# Reshaping a minibinder against HscB

A lone phenylalanine sits among leucines, a methionine and many charged side chains on a largely helical surface of HscB, a co-chaperone from Klebsiella pneumoniae. That surface was the target for a 69-residue minibinder.

Target sequence: MDYFTLFGLPASYTLSLEQLAVRYQDLQRQYHPDKFASAPAAEQLAAVQHSATINQAWQTLRHPLTRAEYLLSLHGFDLASEQHTVRDTAFLMEQLELREELDEIGQAKDEARLEAFIKRVKALFDTRHQLMVEQLQNETWDAAADTVRKLRFLDKLRSSAEELEEKLLDF

Starting binder: SNEPPKELKASLEAFLAVQDKLSKGERKAILDRLEKRADAIADQYDREGEPHLLERVQIIKGMIEEQFQ

Computed backbone of the complex, before any changes:
Amino acid sequence: MDYFTLFGLPASYTLSLEQLAVRYQDLQRQYHPDKFASAPAAEQLAAVQHSATINQAWQTLRHPLTRAEYLLSLHGFDLASEQHTVRDTAFLMEQLELREELDEIGQAKDEARLEAFIKRVKALFDTRHQLMVEQLQNETWDAAADTVRKLRFLDKLRSSAEELEEKLLDF
Amino acid sequence: SNEPPKELKASLEAFLAVQDKLSKGERKAILDRLEKRADAIADQYDREGEPHLLERVQIIKGMIEEQFQ
Repeated sequence: MDYFTLFGLPASYTLSLEQLAVRYQDLQRQYHPDKFASAPAAEQLAAVQHSATINQAWQTLRHPLTRAEYLLSLHGFDLASEQHTVRDTAFLMEQLELREELDEIGQAKDEARLEAFIKRVKALFDTRHQLMVEQLQNETWDAAADTVRKLRFLDKLRSSAEELEEKLLDF
Repeated sequence: SNEPPKELKASLEAFLAVQDKLSKGERKAILDRLEKRADAIADQYDREGEPHLLERVQIIKGMIEEQFQ
């Protein structure tokens, strides 16, 4: 049983987060381990494992990149286990140069430049995210997988830039 | 220090600039050396606990691996 079916949703990247949250809450009320406190030990263990599965499915589908990765896995693309995943030297060179720029910003402690950098990374992410949505809608799964691989690089860069921002504000 | 990733990047850029003029054997020999160098630098940064520098070397390794394709 896939996670979309678990929540009674179509297997689509576009979904209602409100509907997803309602379905998650319904499942948690039905299968929470507290409901099995008087049950045999084997049944208590099964309830814990099922509640953990519901939580994992919730966390997977509520976040854009993990939702996309999961949807692609249903179509034969297992991005989580891939090594050597990006076949675009120009993109990788850009990623390296962006990380060098972030290091320079951090050494200079340049807060205004950091704010502009974060906005720029977000714009790069948003452009490719829109492309991914179109590719998933068109069922071009291998192209969408390539785009998700690149989005993972940009998301990691965004996270690093936000960490630096927190460090600069804490002194 | 960040000198090893910068040196490795420069070596890869030099390779990319001339790779059309290399034989298959010459190309493979250079790529094997770059990969071995990248692995050594990555191992050093892993031991030193330098995650940002390790990430840069891993990106360069990805570009090297792309050239084997």

All structures and effects described here came from computation, not from experiment. Each mutant was built on the best design so far and compared with it.

## M63S

Replacing Met63 in the binder's third helix with serine made predicted binding far weaker. The methionine had rested against the target's Thr89, Leu92 and Met93. The mutant could not be placed reliably, but a small polar side chain probably left this greasy patch poorly covered.

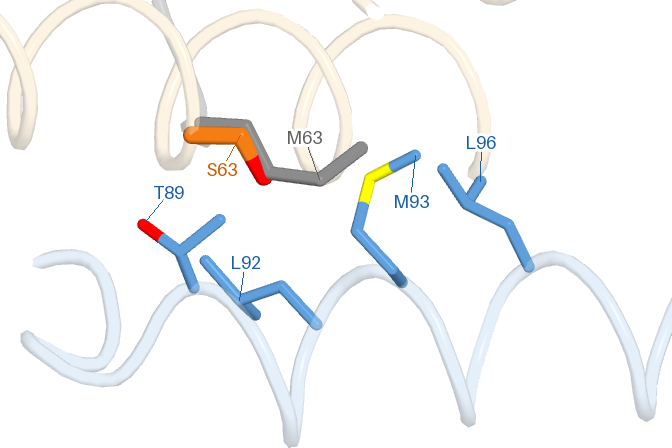
M63S, with the old side chain in gray, the new one in orange, and target residues Thr89, Leu92, Met93 and Leu96 in blue. These views use one predicted model apiece and draw its polar contacts as dashes; only those that persist from model to model count as bonds in the text.

## E55D

The E55D mutant scored below the starting design. Glu55, also in helix 3, had formed a salt bridge with the target's Arg99. Aspartate keeps the charge on a shorter arm, but no trustworthy binding arrangement emerged to show what that changed.

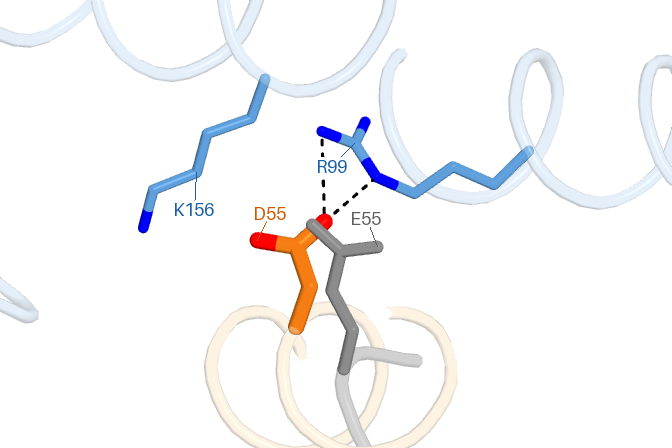
E55D beside target residues Arg99 and Lys156.

## G62M

Predicted affinity rose sharply with G62M, which was carried forward. The helix 3 glycine had only grazed the target's Leu92, whereas methionine lay against Val86, Leu92 and Phe153. It likely filled vacant hydrophobic space, and it also suits a helix better than glycine does.

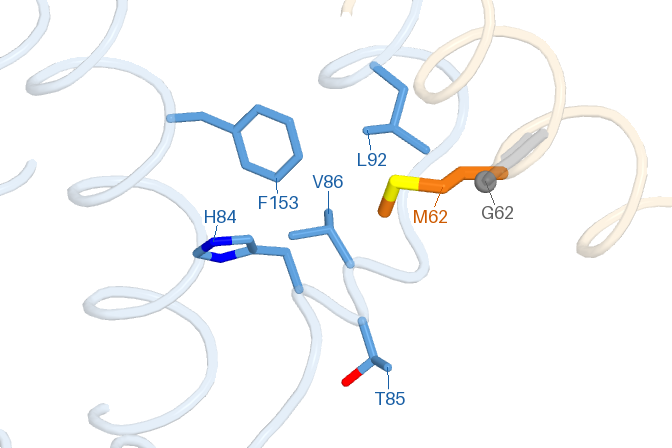
G62M among target residues His84, Thr85, Val86, Leu92 and Phe153.

## F68R

F68R was predicted to be slightly beneficial and was kept. Neither side chain at this helix 3 position touched the target consistently, so the contacts do not explain the gain.

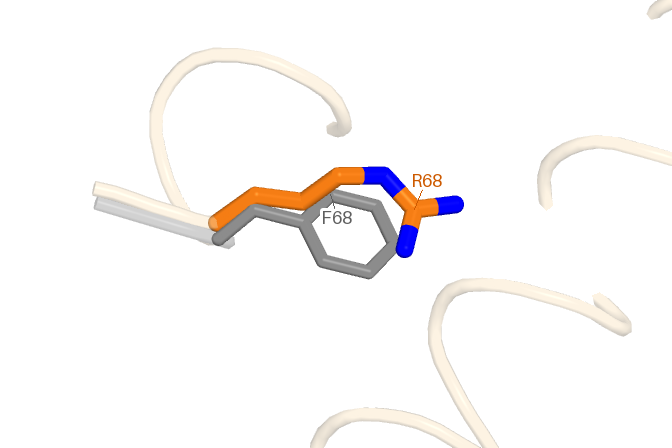
F68R, with no target residue near enough to be drawn.

## K6N

With K6N, in the binder's first helix, predicted affinity fell steeply. Lys6 had leaned on the target's Glu100 and formed a salt bridge with Glu104, while asparagine hardly reached Glu100. Binder Glu55 also lost its pairing with target Lys156. A long, positive side chain seems to suit this acidic stretch.

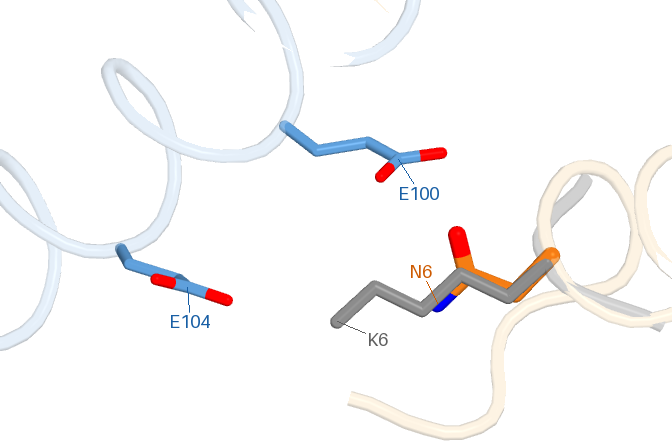
K6N near target residues Glu100 and Glu104.

## K9H

The K9H mutant scored far below the best design so far. From helix 1, Lys9 had stretched across the target's Met93 and Leu96 and paired with Glu97 and Glu100. Histidine retained only the Leu96 contact. Losing the salt bridges may have mattered in this background, where binder position 13 was still acidic.

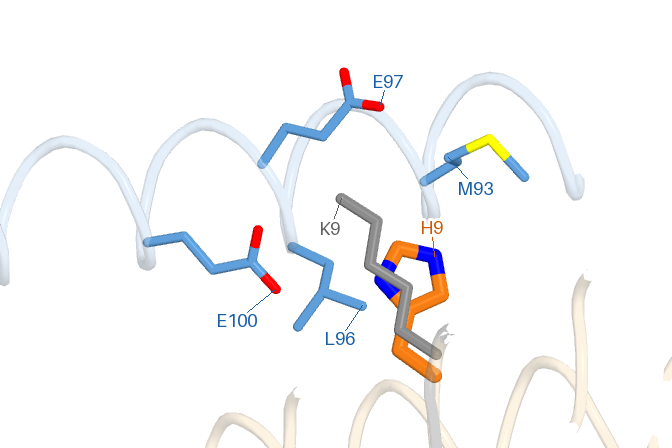
K9H with target residues Met93, Leu96, Glu97 and Glu100.

## R56Y

Predicted binding was weaker with R56Y. Arg56, in helix 3, had touched the target's Leu96, Arg99 and Glu100 and formed a salt bridge with Asp103. Tyrosine still met Leu96 and hydrogen-bonded to Glu100, but that apparently did not make up for the lost charge pair.

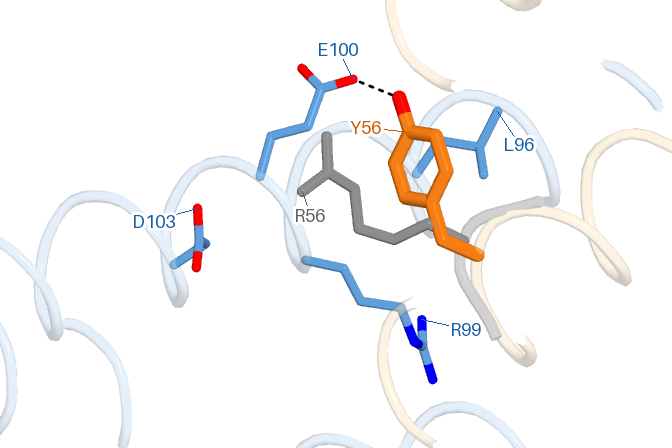
R56Y facing target residues Leu96, Arg99, Glu100 and Asp103.

## E13K, L16M and M63I

Together, E13K, L16M and M63I raised predicted affinity slightly, and all three were kept. In helix 1, Glu13 had sat near the target's similarly charged Glu97, whereas Lys13 formed a salt bridge with it and touched Met93. Binder Met16, like the leucine before it, only skimmed the target, and Ile63 preserved the contacts with target Leu92 and Met93. Turning repulsion into attraction is a plausible explanation, but no replacement was tested alone.

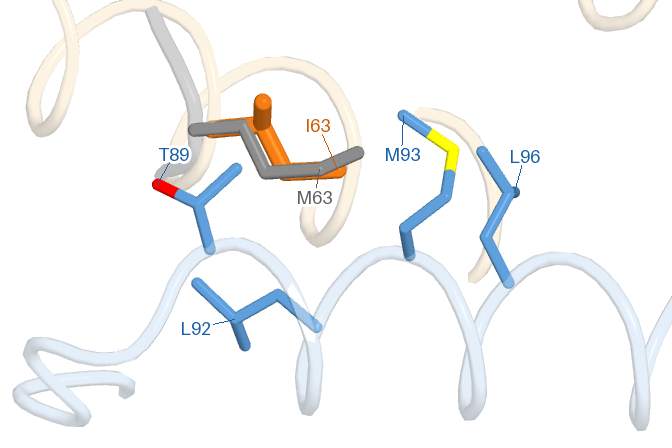
M63I with target residues Thr89, Leu92, Met93 and Leu96.

## E55D on a different background

This time E55D was predicted to be neutral, and it was not adopted. Binder Glu55 now paired with both Arg99 and Lys156 of the target, and aspartate preserved those salt bridges. The contrast with the earlier mutant suggests that the cost of shortening a side chain depends on the surrounding sequence.

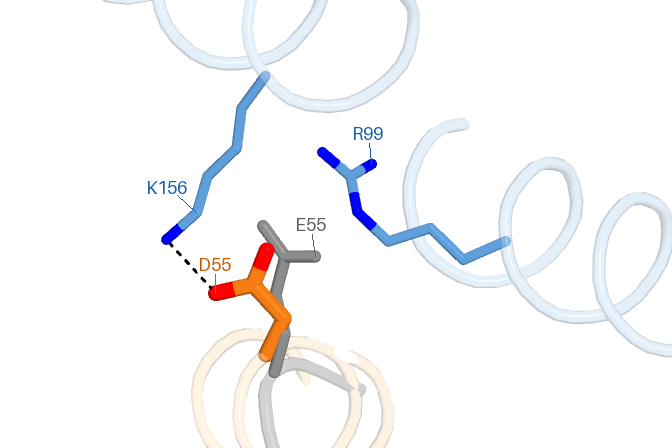
E55D with target residues Arg99 and Lys156.

## Q67L

Q67L left predicted affinity about where it was, so glutamine stayed. Leucine gave up the hydrogen bond from the end of helix 3 to the target's Thr89 and made no lasting contact of its own. That bond probably contributed little.

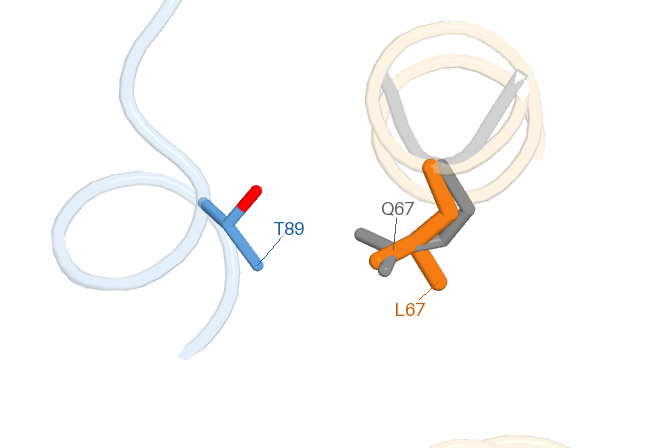
Q67L beside target residue Thr89.

## K9V

The K9V mutant scored level with the best design so far and was set aside. Valine lost the salt bridge to the target's Glu100 and only brushed Met93, Leu96 and Glu100. Lysine was therefore dispensable here, perhaps because binder Lys13 now engaged Met93 and Glu97. New hydrogen bonds from binder Asn2 and His52 may also have compensated.

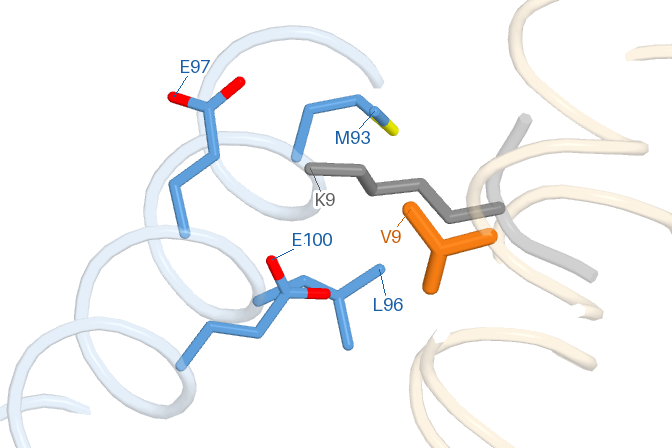
K9V near target residues Met93, Leu96, Glu97 and Glu100.

## I63V

Predicted binding was essentially unchanged by I63V, and isoleucine remained. Valine touched the same target residues, Leu92 and Met93. Set against the serine mutant, this suggests that hydrophobic character mattered more than exact size.

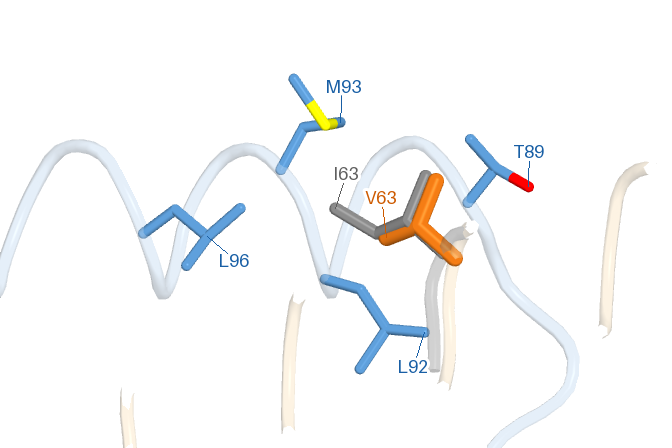
I63V facing target residues Thr89, Leu92, Met93 and Leu96.

## H52K

H52K, in helix 3, was predicted to be neutral and was not retained. Histidine had made only glancing contact with the target's Asp103, Ser160 and Glu163. Lysine gained a salt bridge to Glu163 but approached the target's Lys167, so attraction and repulsion may have cancelled.

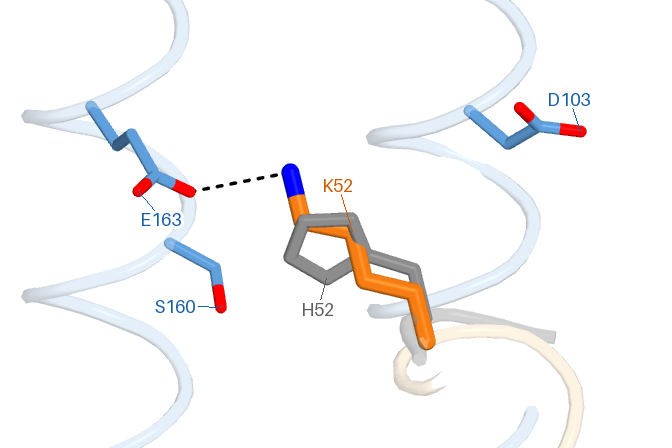
H52K near target residues Asp103, Ser160 and Glu163.

## K9N, H52Y and I63L

The combination of K9N, H52Y and I63L was predicted to be deleterious. Binder Asn9 made a hydrogen bond to target Glu100 in place of a salt bridge, Tyr52 settled against target Arg99 and Ser160, and Leu63 covered target Thr89, Leu92 and Met93. Meanwhile, binder Lys6, Glu55 and Arg56 each lost some contact. The decline cannot be assigned to any one replacement.

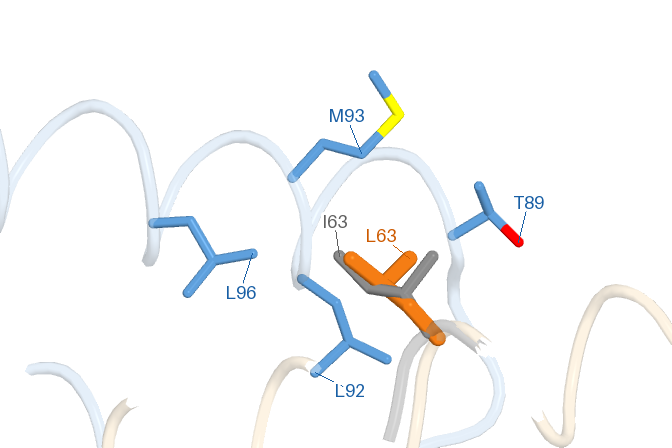
I63L among target residues Thr89, Leu92, Met93 and Leu96.

## R56D

Predicted affinity fell a long way with R56D. Where arginine had paired with the target's Asp103, aspartate set negative charge against negative charge, and binder Lys6 lost its hold on target Glu100 and Glu104. Repulsion probably explains why reversing this charge cost more than removing it with tyrosine.

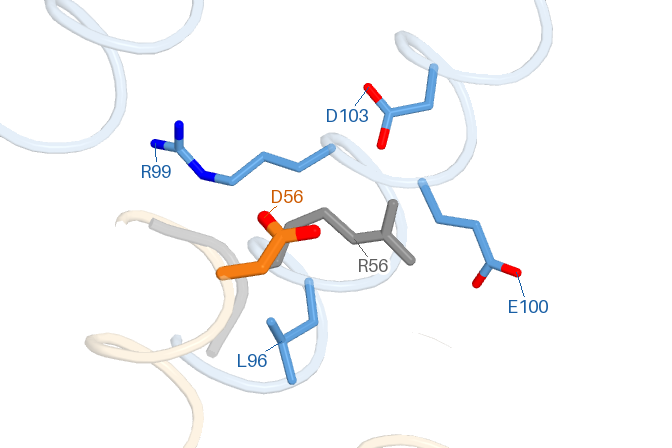
R56D with target residues Leu96, Arg99, Glu100 and Asp103.

## K9Y, E66S and Q67N

The mutant carrying K9Y, E66S and Q67N scored about the same as the best design so far and was not kept. Binder Tyr9 lay across the target's Met93 and Leu96 and hydrogen-bonded to Glu97. Binder Ser66 and Asn67 barely reached the target, giving up firmer contacts with Arg87 and Thr89. The effects may have been small or may have offset each other.

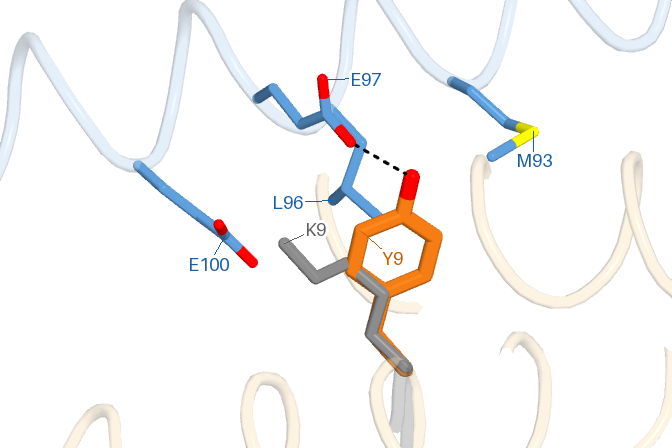
K9Y beside target residues Met93, Leu96, Glu97 and Glu100.

## The final design: E13K, L16M, G62M, M63I and F68R

The best design overall carried these five replacements. Its predicted binding was far stronger than that of the starting binder, and its interface was modelled with confidence.

Final sequence: SNEPPKELKASLKAFMAVQDKLSKGERKAILDRLEKRADAIADQYDREGEPHLLERVQIIKMIIEEQRQ

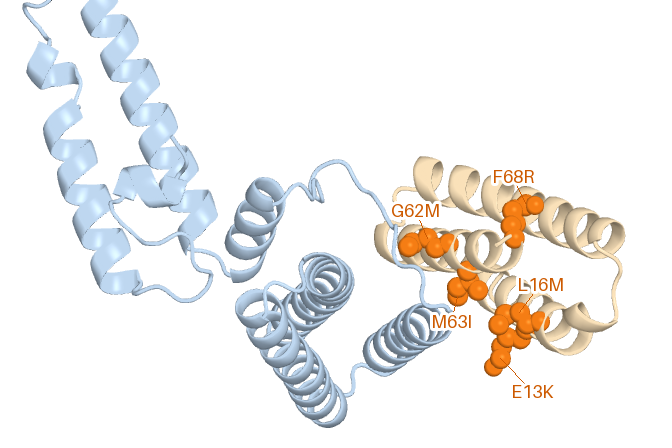
The final complex, with the target in pale blue, the binder in pale orange and the side chains that differ from the start as orange spheres.

## What HscB wants from a binder

The predictions favored a hydrophobic center on helix 3. Methionine at binder position 62, reaching the target's Leu92 and Phe153, gave the largest gain, while position 63 accepted methionine, isoleucine or valine against Leu92 and Met93. Binder Ile59 and Ile60 completed this center, though neither was varied.

Around it, the predictions favored complementary charges: binder Arg56 opposite target Asp103, Lys6 near Glu100 and Glu104, and an acidic residue at position 55 facing Arg99 and Lys156. Lysine at position 6 appeared important even though its salt bridge vanished in several neutral mutants. Binder Lys13 opposite Glu97 was supported only as part of a group. Positions 52 and 67 looked more forgiving, and position 9 tolerated valine once Lys13 was present.

The choices to avoid, by these predictions, were a small polar residue at position 63, asparagine at 6, histidine at 9 in the background tested, and any loss of positive charge at 56, above all its reversal.